Side-chain swaps in a minibinder against an SCP2 domain-containing protein

The target was an SCP2 domain-containing protein from Chloroflexota.

Target sequence: MATPFPSDVWIKALKDRLNNSAAYAQAAKNWEGDLYFQVDYADRAPALLYVDLWHGQCRDAYAVTGTETAQKAAFRLSATMENFIKVLKSELDPIQAMVTGRIRVQGNMVMMMKNIPAVLEFVRTARQIETEFLV

Starting binder: HLTEEERLKIELNQYHALIVKKAKNMVAAKKAGESPEKQEELKNEFYAVYDSYLATLAKLEAVQAQ

Co-folded model of the target and the binder:
Amino acid sequence: MATPFPSDVWIKALKDRLNNSAAYAQAAKNWEGDLYFQVDYADRAPALLYVDLWHGQCRDAYAVTGTETAQKAAFRLSATMENFIKVLKSELDPIQAMVTGRIRVQGNMVMMMKNIPAVLEFVRTARQIETEFLV
Amino acid sequence: HLTEEERLKIELNQYHALIVKKAKNMVAAKKAGESPEKQEELKNEFYAVYDSYLATLAKLEAVQAQ
Repeated sequence: MATPFPSDVWIKALKDRLNNSAAYAQAAKNWEGDLYFQVDYADRAPALLYVDLWHGQCRDAYAVTGTETAQKAAFRLSATMENFIKVLKSELDPIQAMVTGRIRVQGNMVMMMKNIPAVLEFVRTARQIETEFLV
Repeated sequence: HLTEEERLKIELNQYHALIVKKAKNMVAAKKAGESPEKQEELKNEFYAVYDSYLATLAKLEAVQAQ
């Protein structure tokens, strides 16, 4: 059954896949930092997904709801829904998207580039989720 | 002599180091308010190295899938 994106169930499915991926554990073994993914829409409030990534594990994952405001995290990655769809469908490379600003990075870009293997494996894992895109 | 896999890993690490250097240049140029033309030049330099990194990674993954 396809999992809706963006949603709490989707980001929790990602958490489970990351925590069961030996490839991700190895690629991200030195990573320390949490992230917000901000999905922007032309005509409505953005959707916000959170992951806490630490030493090759995802320690927490949820969709931000209600009046909860996302505050400090190591990174905030924002893009249009269209660009997130392209990344998840393997139509847009995540590193190129970050460099061109199609994914706007608030955080240490150099740290992100030092950890390209972790970034690529994270996205590879996300692409494995059978996803229904809620447009 | 190095195996093909070992050679590709070394090459990948070399491209990765260059990627980090090019990323530092892009970040510094943006912080300094360099011209749009200079910032675009630095992005193109990054893309050239990143393309080489991806090609090397694809070769390595093919060797490892054997």

Every structure and every shift in binding described here came from computation, not measurement.

1. The first mutant was V20I + L57I. Val20, on binder helix 1, rested against target Lys114, while Leu57, on helix 2, grazed target Leu120. Computationally, the mutant bound far less favorably than the starting design, which remained the current lead. The isoleucines kept those contacts, but binder Glu61 lost its salt bridge to target Arg124. That loss may have contributed, though neither swap could be singled out.

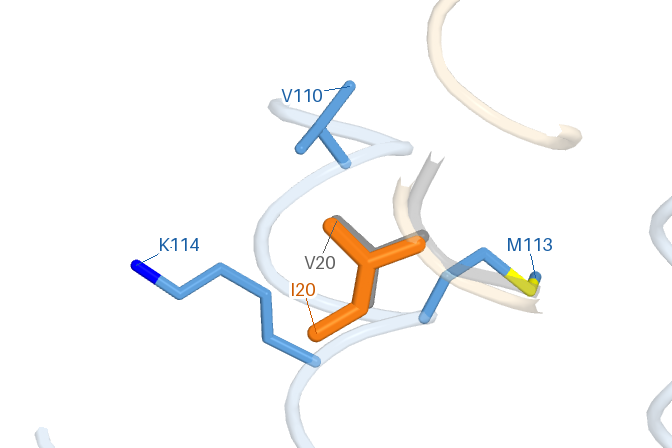
V20I beside target Val110, Met113 and Lys114, with the old side chain gray, the new one orange and target residues blue. In every panel, a dashed line is a polar contact in that particular model; only those that persist from model to model count as bonds in the text.

2. K43I + Y47R altered helix 2, where Lys43 brushed target Val99 and Tyr47 lay against target Gln96 and Val99. The predicted outcome was a large loss of affinity relative to the current lead. No reliable bound arrangement emerged. Charged arginine may have been a poor substitute for an aromatic ring beside a nonpolar valine.

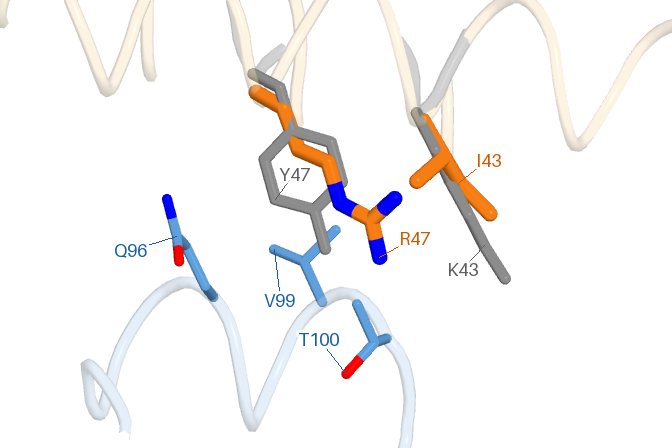
K43I + Y47R, overlaid on the earlier design's pose, near target Gln96, Val99 and Thr100.

3. V20M + D51N replaced the valine against target Lys114 and a helix 2 aspartate that just reached target Gln96. With these swaps in place, the modelled binder appeared to fall far short of the current lead. Its position on the target was uncertain, so contacts could not explain the drop.

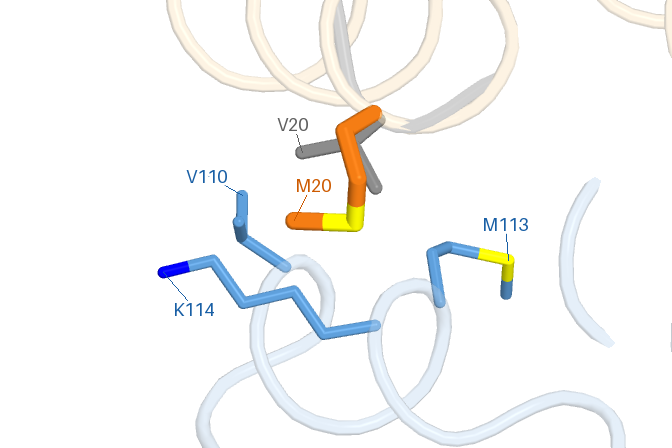
V20M, superimposed on the earlier design's pose, with target Val110, Met113 and Lys114.

4. Y47F + Y50N changed Tyr47, which met target Gln96 and Val99, and Tyr50, which hydrogen-bonded to target Asp93 and nestled against Asp93, Ile95, Gln96 and Ile116. In the prediction, the pair rendered the binder much less sticky than the current lead. No dependable complex was found. Phenylalanine preserved a ring whereas asparagine did not, making position 50 the likelier, though unproven, cause.

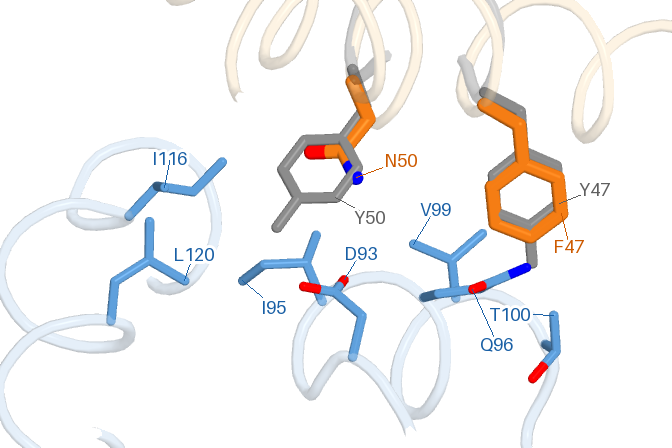
Y47F + Y50N among target Asp93, Ile95, Gln96, Val99 and Ile116.

5. H16E + Y50P swapped that same Tyr50 along with His16 on helix 1, which leaned on target Lys114 and hydrogen-bonded to the backbone of target Met113 and Lys114. Per the model, affinity probably fell far below that of the current lead. The binder could not be placed with confidence. Proline lacks a backbone amide hydrogen and may have disrupted helix 2, while glutamate could not donate a hydrogen bond as histidine could.

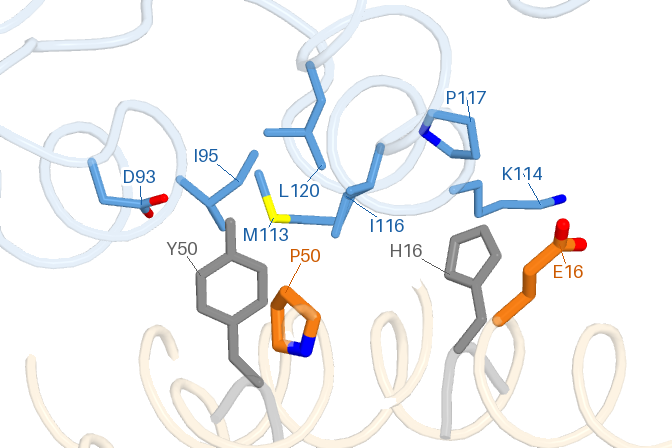
H16E + Y50P with target Asp93, Ile95, Met113 and Lys114.

6. H16D + V20Y exchanged helix 1 residues that both touched target Lys114, including the backbone-bonding histidine. The computed binding compared very unfavorably with that of the current lead. There was no trustworthy structure to inspect, but aspartate plausibly gave up the hydrogen bonding, and tyrosine may have crowded a site that suited valine.

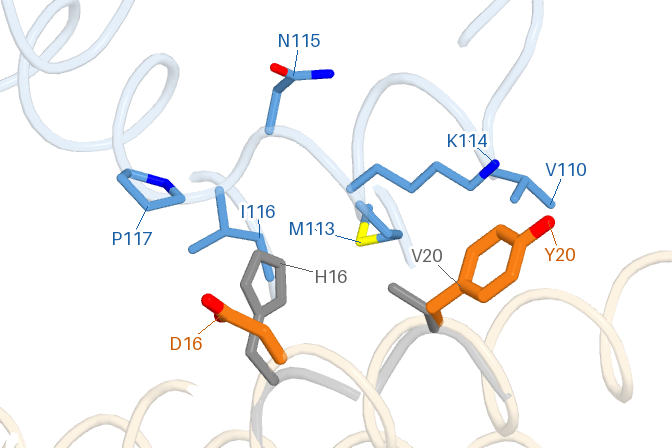
H16D + V20Y, laid onto the earlier design's pose, near target Val110, Met113 and Lys114.

7. D51Y + Y53I put a ring where binder Asp51 had skimmed target Gln96 and removed one where binder Tyr53 had pressed on target Ile116. The prediction was a steep loss of affinity against the current lead. The docking was unresolved. Isoleucine, shorter and branched near the backbone, perhaps could not cover Ile116 as the ring had.

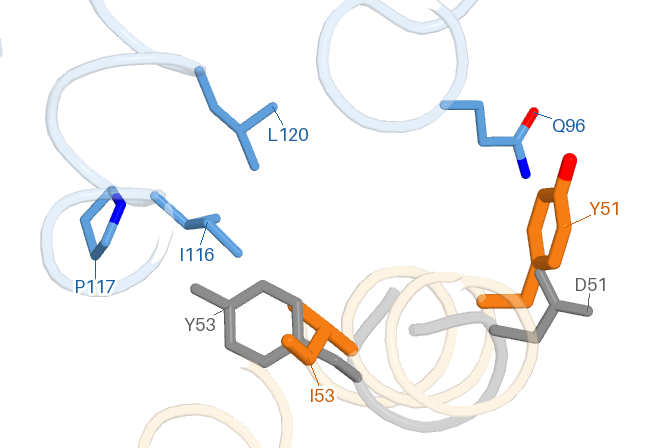
D51Y + Y53I, overlaid on the earlier design's pose, with target Gln96, Ile116 and Leu120.

8. V20E + K24L changed neighboring turns of helix 1, where Val20 met target Lys114 and Lys24 met target Val110. So modified, the binder appeared in the model to underperform the current lead by a wide margin. Both contacts persisted, but binder His16 lost its hydrogen bond to the target's Met113 backbone while gaining contact with Pro117. Any attraction between the new glutamate and target Lys114 was apparently too small to offset the disturbance.

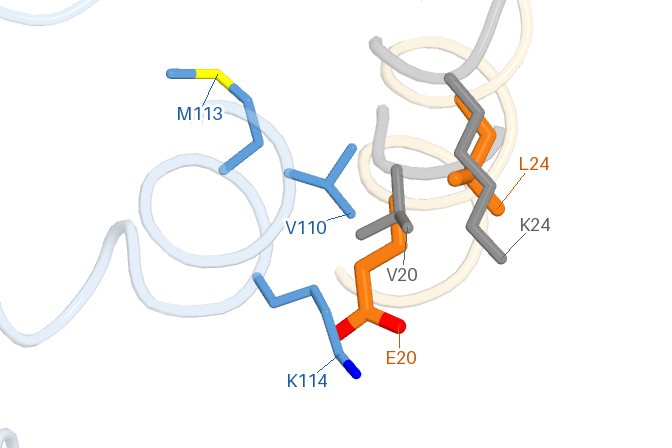
V20E + K24L beside target Val110, Met113 and Lys114.

9. Y53F + L54K removed the hydroxyl from the ring on target Ile116 and replaced a helix 2 leucine at the fringe of target Asp93. In the calculation, this left the binder about as sticky as the current lead, which was retained. Phe53 still covered Ile116, Lys54 only grazed target Asp93 and Gln96, and binder His16 gained contact with target Pro117. The ring at position 53 therefore seemed more important than its hydroxyl.

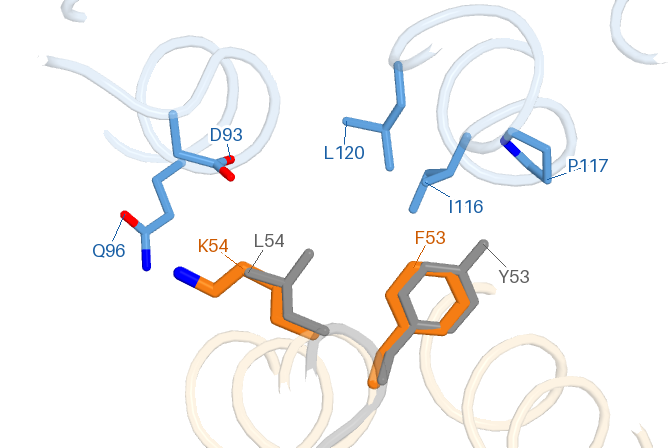
Y53F + L54K with target Asp93, Gln96 and Ile116.

10. A23V + K24E altered helix 1, where Ala23 sat against target Met113 and Lys24 against target Val110. Per the model, the pair probably boosted affinity, and this mutant became the current lead. The new residues kept those partners. Binder Val20 now also reached Met113, while binder Phe46 traded Met113 for target Gln96. The larger valine may have filled out the hydrophobic patch, although the charge reversal at position 24 could also have helped.

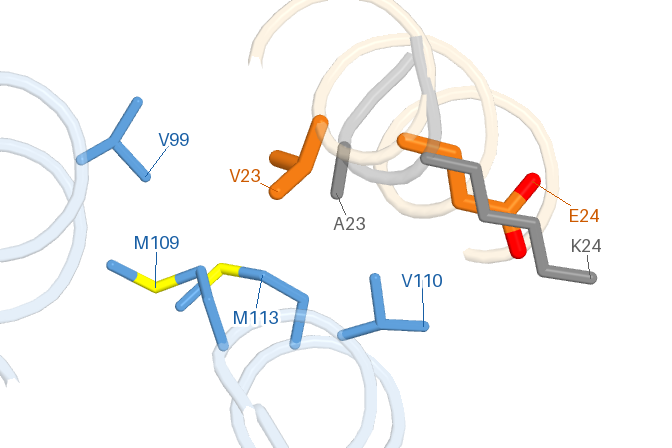
A23V + K24E near target Val99, Met109, Val110 and Met113.

11. H16L + V20L was built on that new lead, in which His16 bonded to the target's Met113 backbone and touched Lys114 and Pro117, and Val20 touched target Met113 and Lys114. Computationally, the mutant bound much less favorably than the current lead. Leu16 met target Ile116 and Pro117 without a hydrogen bond, Leu20 kept only Lys114, and binder Phe46 left target Gln96. Nonpolar contact seemingly could not replace the polar anchor and the valine's fit.

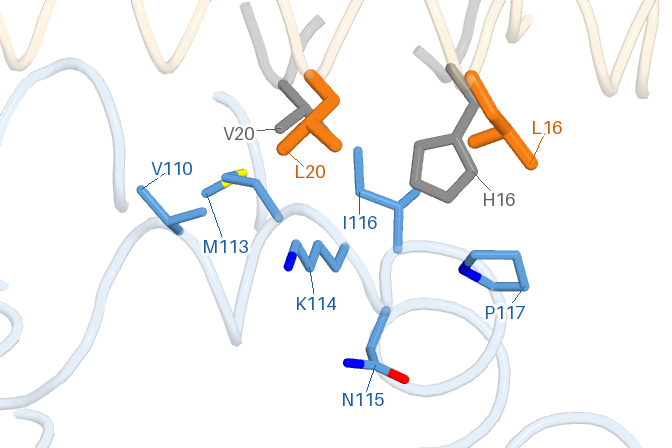
H16L + V20L among target Met113, Lys114, Ile116 and Pro117.

12. M26V + Y47Q swapped Met26, on helix 1 against target Val99, and Tyr47, then lying against target Gln96 and Thr100. The predicted outcome was a gain of affinity, and both swaps joined the current lead. Val26 still met Val99, and Gln47 both touched and hydrogen-bonded to Gln96. Binder Val27 reached target Met109, while binder Tyr50 lost contact with Gln96. Pairing of the glutamine amides, closer seating of helix 1, or both could have explained the gain.

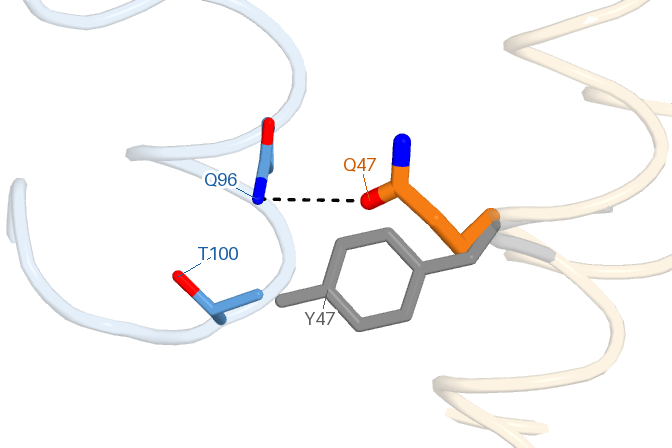
Y47Q beside target Gln96 and Thr100.

13. Y50F + Y53A trimmed Tyr50, which hydrogen-bonded to target Asp93 and lay against Asp93 and Ile95, and Tyr53, which covered target Ile116. With both in place, the binder was predicted to trail the current lead badly. No convincing binding mode emerged. Losing the hydroxyl that could donate to aspartate, the ring over isoleucine, or both may have loosened helix 2 from the target.

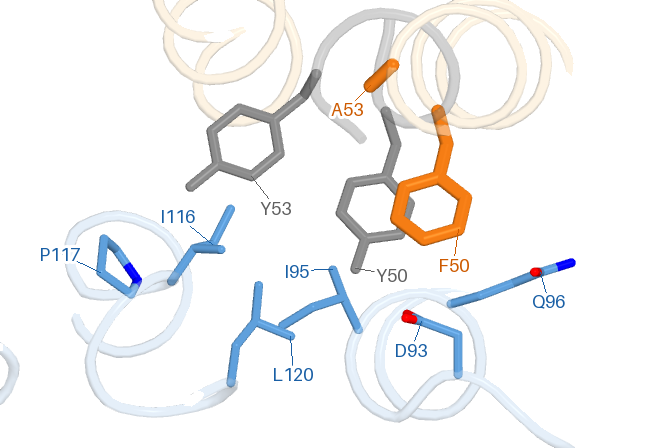
Y50F + Y53A with target Asp93, Ile95 and Ile116.

14. K43S + F46L shrank helix 2 residues: Lys43 had touched target Thr100, and Phe46 had spanned target Ile95, Gln96 and Val99. As modelled, the swaps made the binder far less sticky than the current lead. Leu46 kept only Val99, which Ser43 merely brushed. Binder Val23 gained target Met109 and Val110, but binder Val20, Val26 and Val27 lost target Met113, Val99 and Met109, respectively. The smaller side chains apparently unsettled packing across both helices.

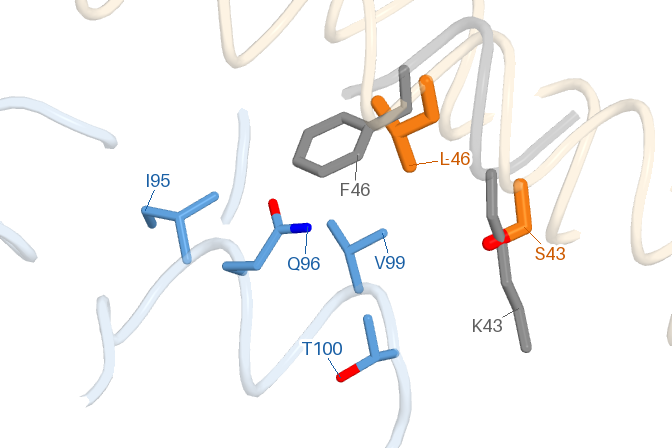
K43S + F46L near target Ile95, Gln96, Val99 and Thr100.

15. V20I + V23A enlarged Val20, against target Met113 and Lys114, and reverted Val23, against target Val99 and Met113. The model indicated that this probably lowered affinity sharply from that of the current lead. Ile20 kept only Lys114 and Ala23 only Met113, while binder Lys43 and Phe46 lost target Thr100 and Gln96, respectively. Valine seemed well sized for both sites, although neither swap was tested alone.

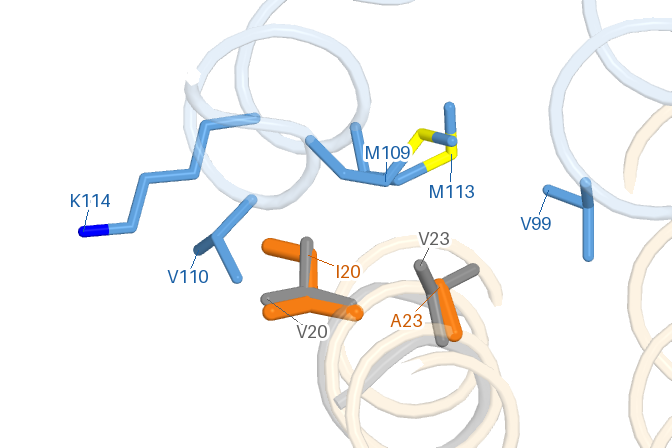
V20I + V23A beside target Val99, Met113 and Lys114.

16. H16F + Y53F replaced the histidine bonded to the backbone of target Met113 and Lys114, and the tyrosine on target Ile116. Computed binding was far weaker than for the current lead. Phe16 touched target Lys114 and Ile116 without hydrogen bonding, and Phe53 stayed on Ile116. Binder Val20 lost target Met113, and binder Tyr50 regained target Gln96. Because Y53F had seemed tolerated in mutant 9, losing the histidine was the likelier cause.

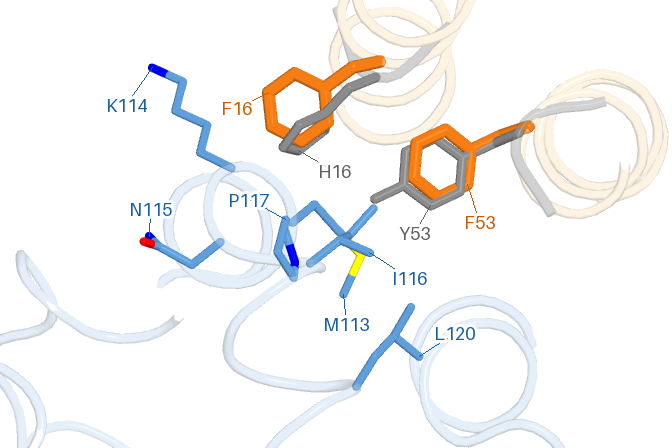
H16F + Y53F with target Met113, Lys114 and Ile116.

17. I19Y + V20Q changed adjacent helix 1 residues, Ile19 against target Ile116 and Val20 against target Met113 and Lys114. The predicted result was a large affinity loss compared with the current lead. The bound geometry remained uncertain. Longer, more polar side chains may have fitted this largely nonpolar surface poorly.

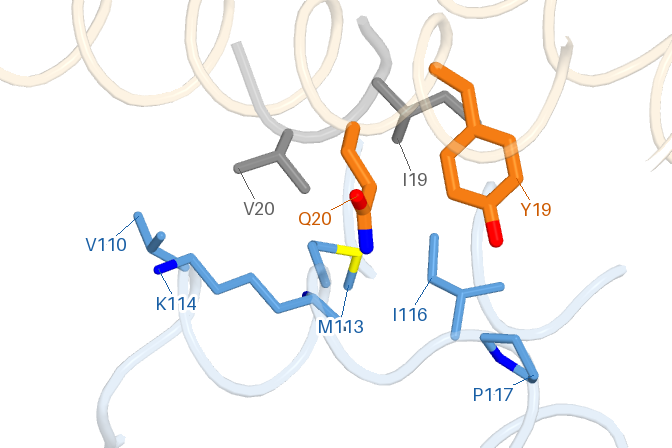
I19Y + V20Q among target Met113, Lys114 and Ile116.

18. V20W + Y50V replaced the valine beside target Met113 and Lys114, and the tyrosine that bonded to target Asp93 and touched Ile95. With these swaps, the modelled binder appeared to lag far behind the current lead. It had no reliable placement. Tryptophan may have been too bulky, and valine offered neither tyrosine's reach nor its hydroxyl.

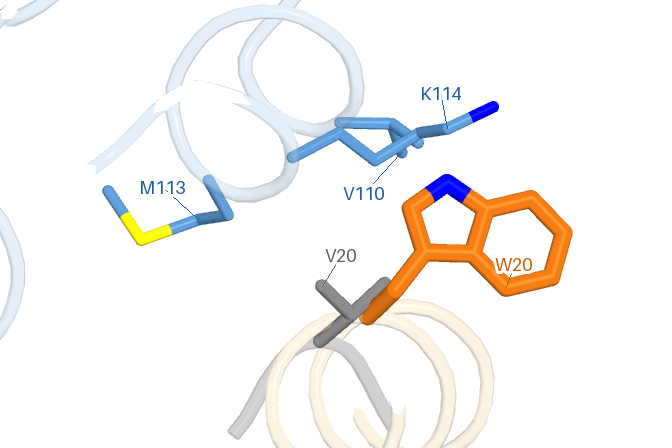
V20W near target Val110, Met113 and Lys114.

The best design overall was mutant 12, carrying A23V + K24E + M26V + Y47Q. It was predicted to bind far better than the starting design, and its interface was modelled with confidence.

Final binder: HLTEEERLKIELNQYHALIVKKVENVVAAKKAGESPEKQEELKNEFQAVYDSYLATLAKLEAVQAQ

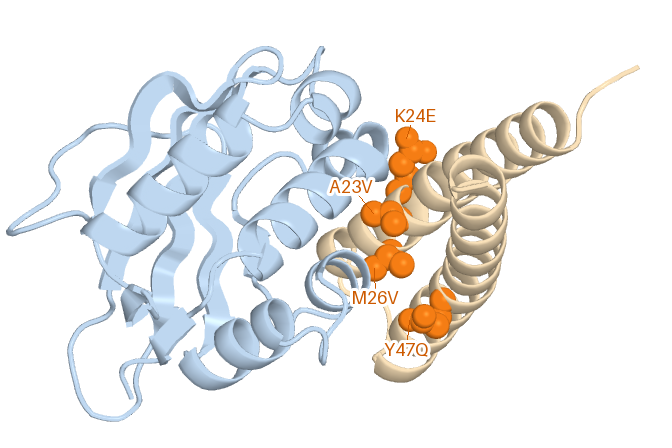
The whole final complex, with the target pale blue, the binder pale orange and side chains that differ from the start as orange spheres.

The predictions favored a closely fitted nonpolar interface supported by hydrogen bonds. On binder helix 1, that meant Ile19 against target Ile116 and compact valines at 20, 23, 26 and 27 over target Val99, Met109 and Met113, with binder Glu24 beside target Val110. On helix 2, it meant aromatic rings at 46, 50 and 53 over target Ile95, Val99 and Ile116, with binder Lys43 on target Thr100. The favored polar partners were binder His16 for the backbone of target Met113 and Lys114, binder Gln47 for target Gln96, and binder Tyr50 for target Asp93.

Because swaps always came in pairs, lessons about single positions remained inferences. Still, every mutant that replaced binder His16, Val20 or Tyr50 was predicted to bind much worse. The predictions thus favored keeping those residues, and avoiding extra bulk at 19 or 20, proline within a helix, and the loss of the rings at 46 and 53.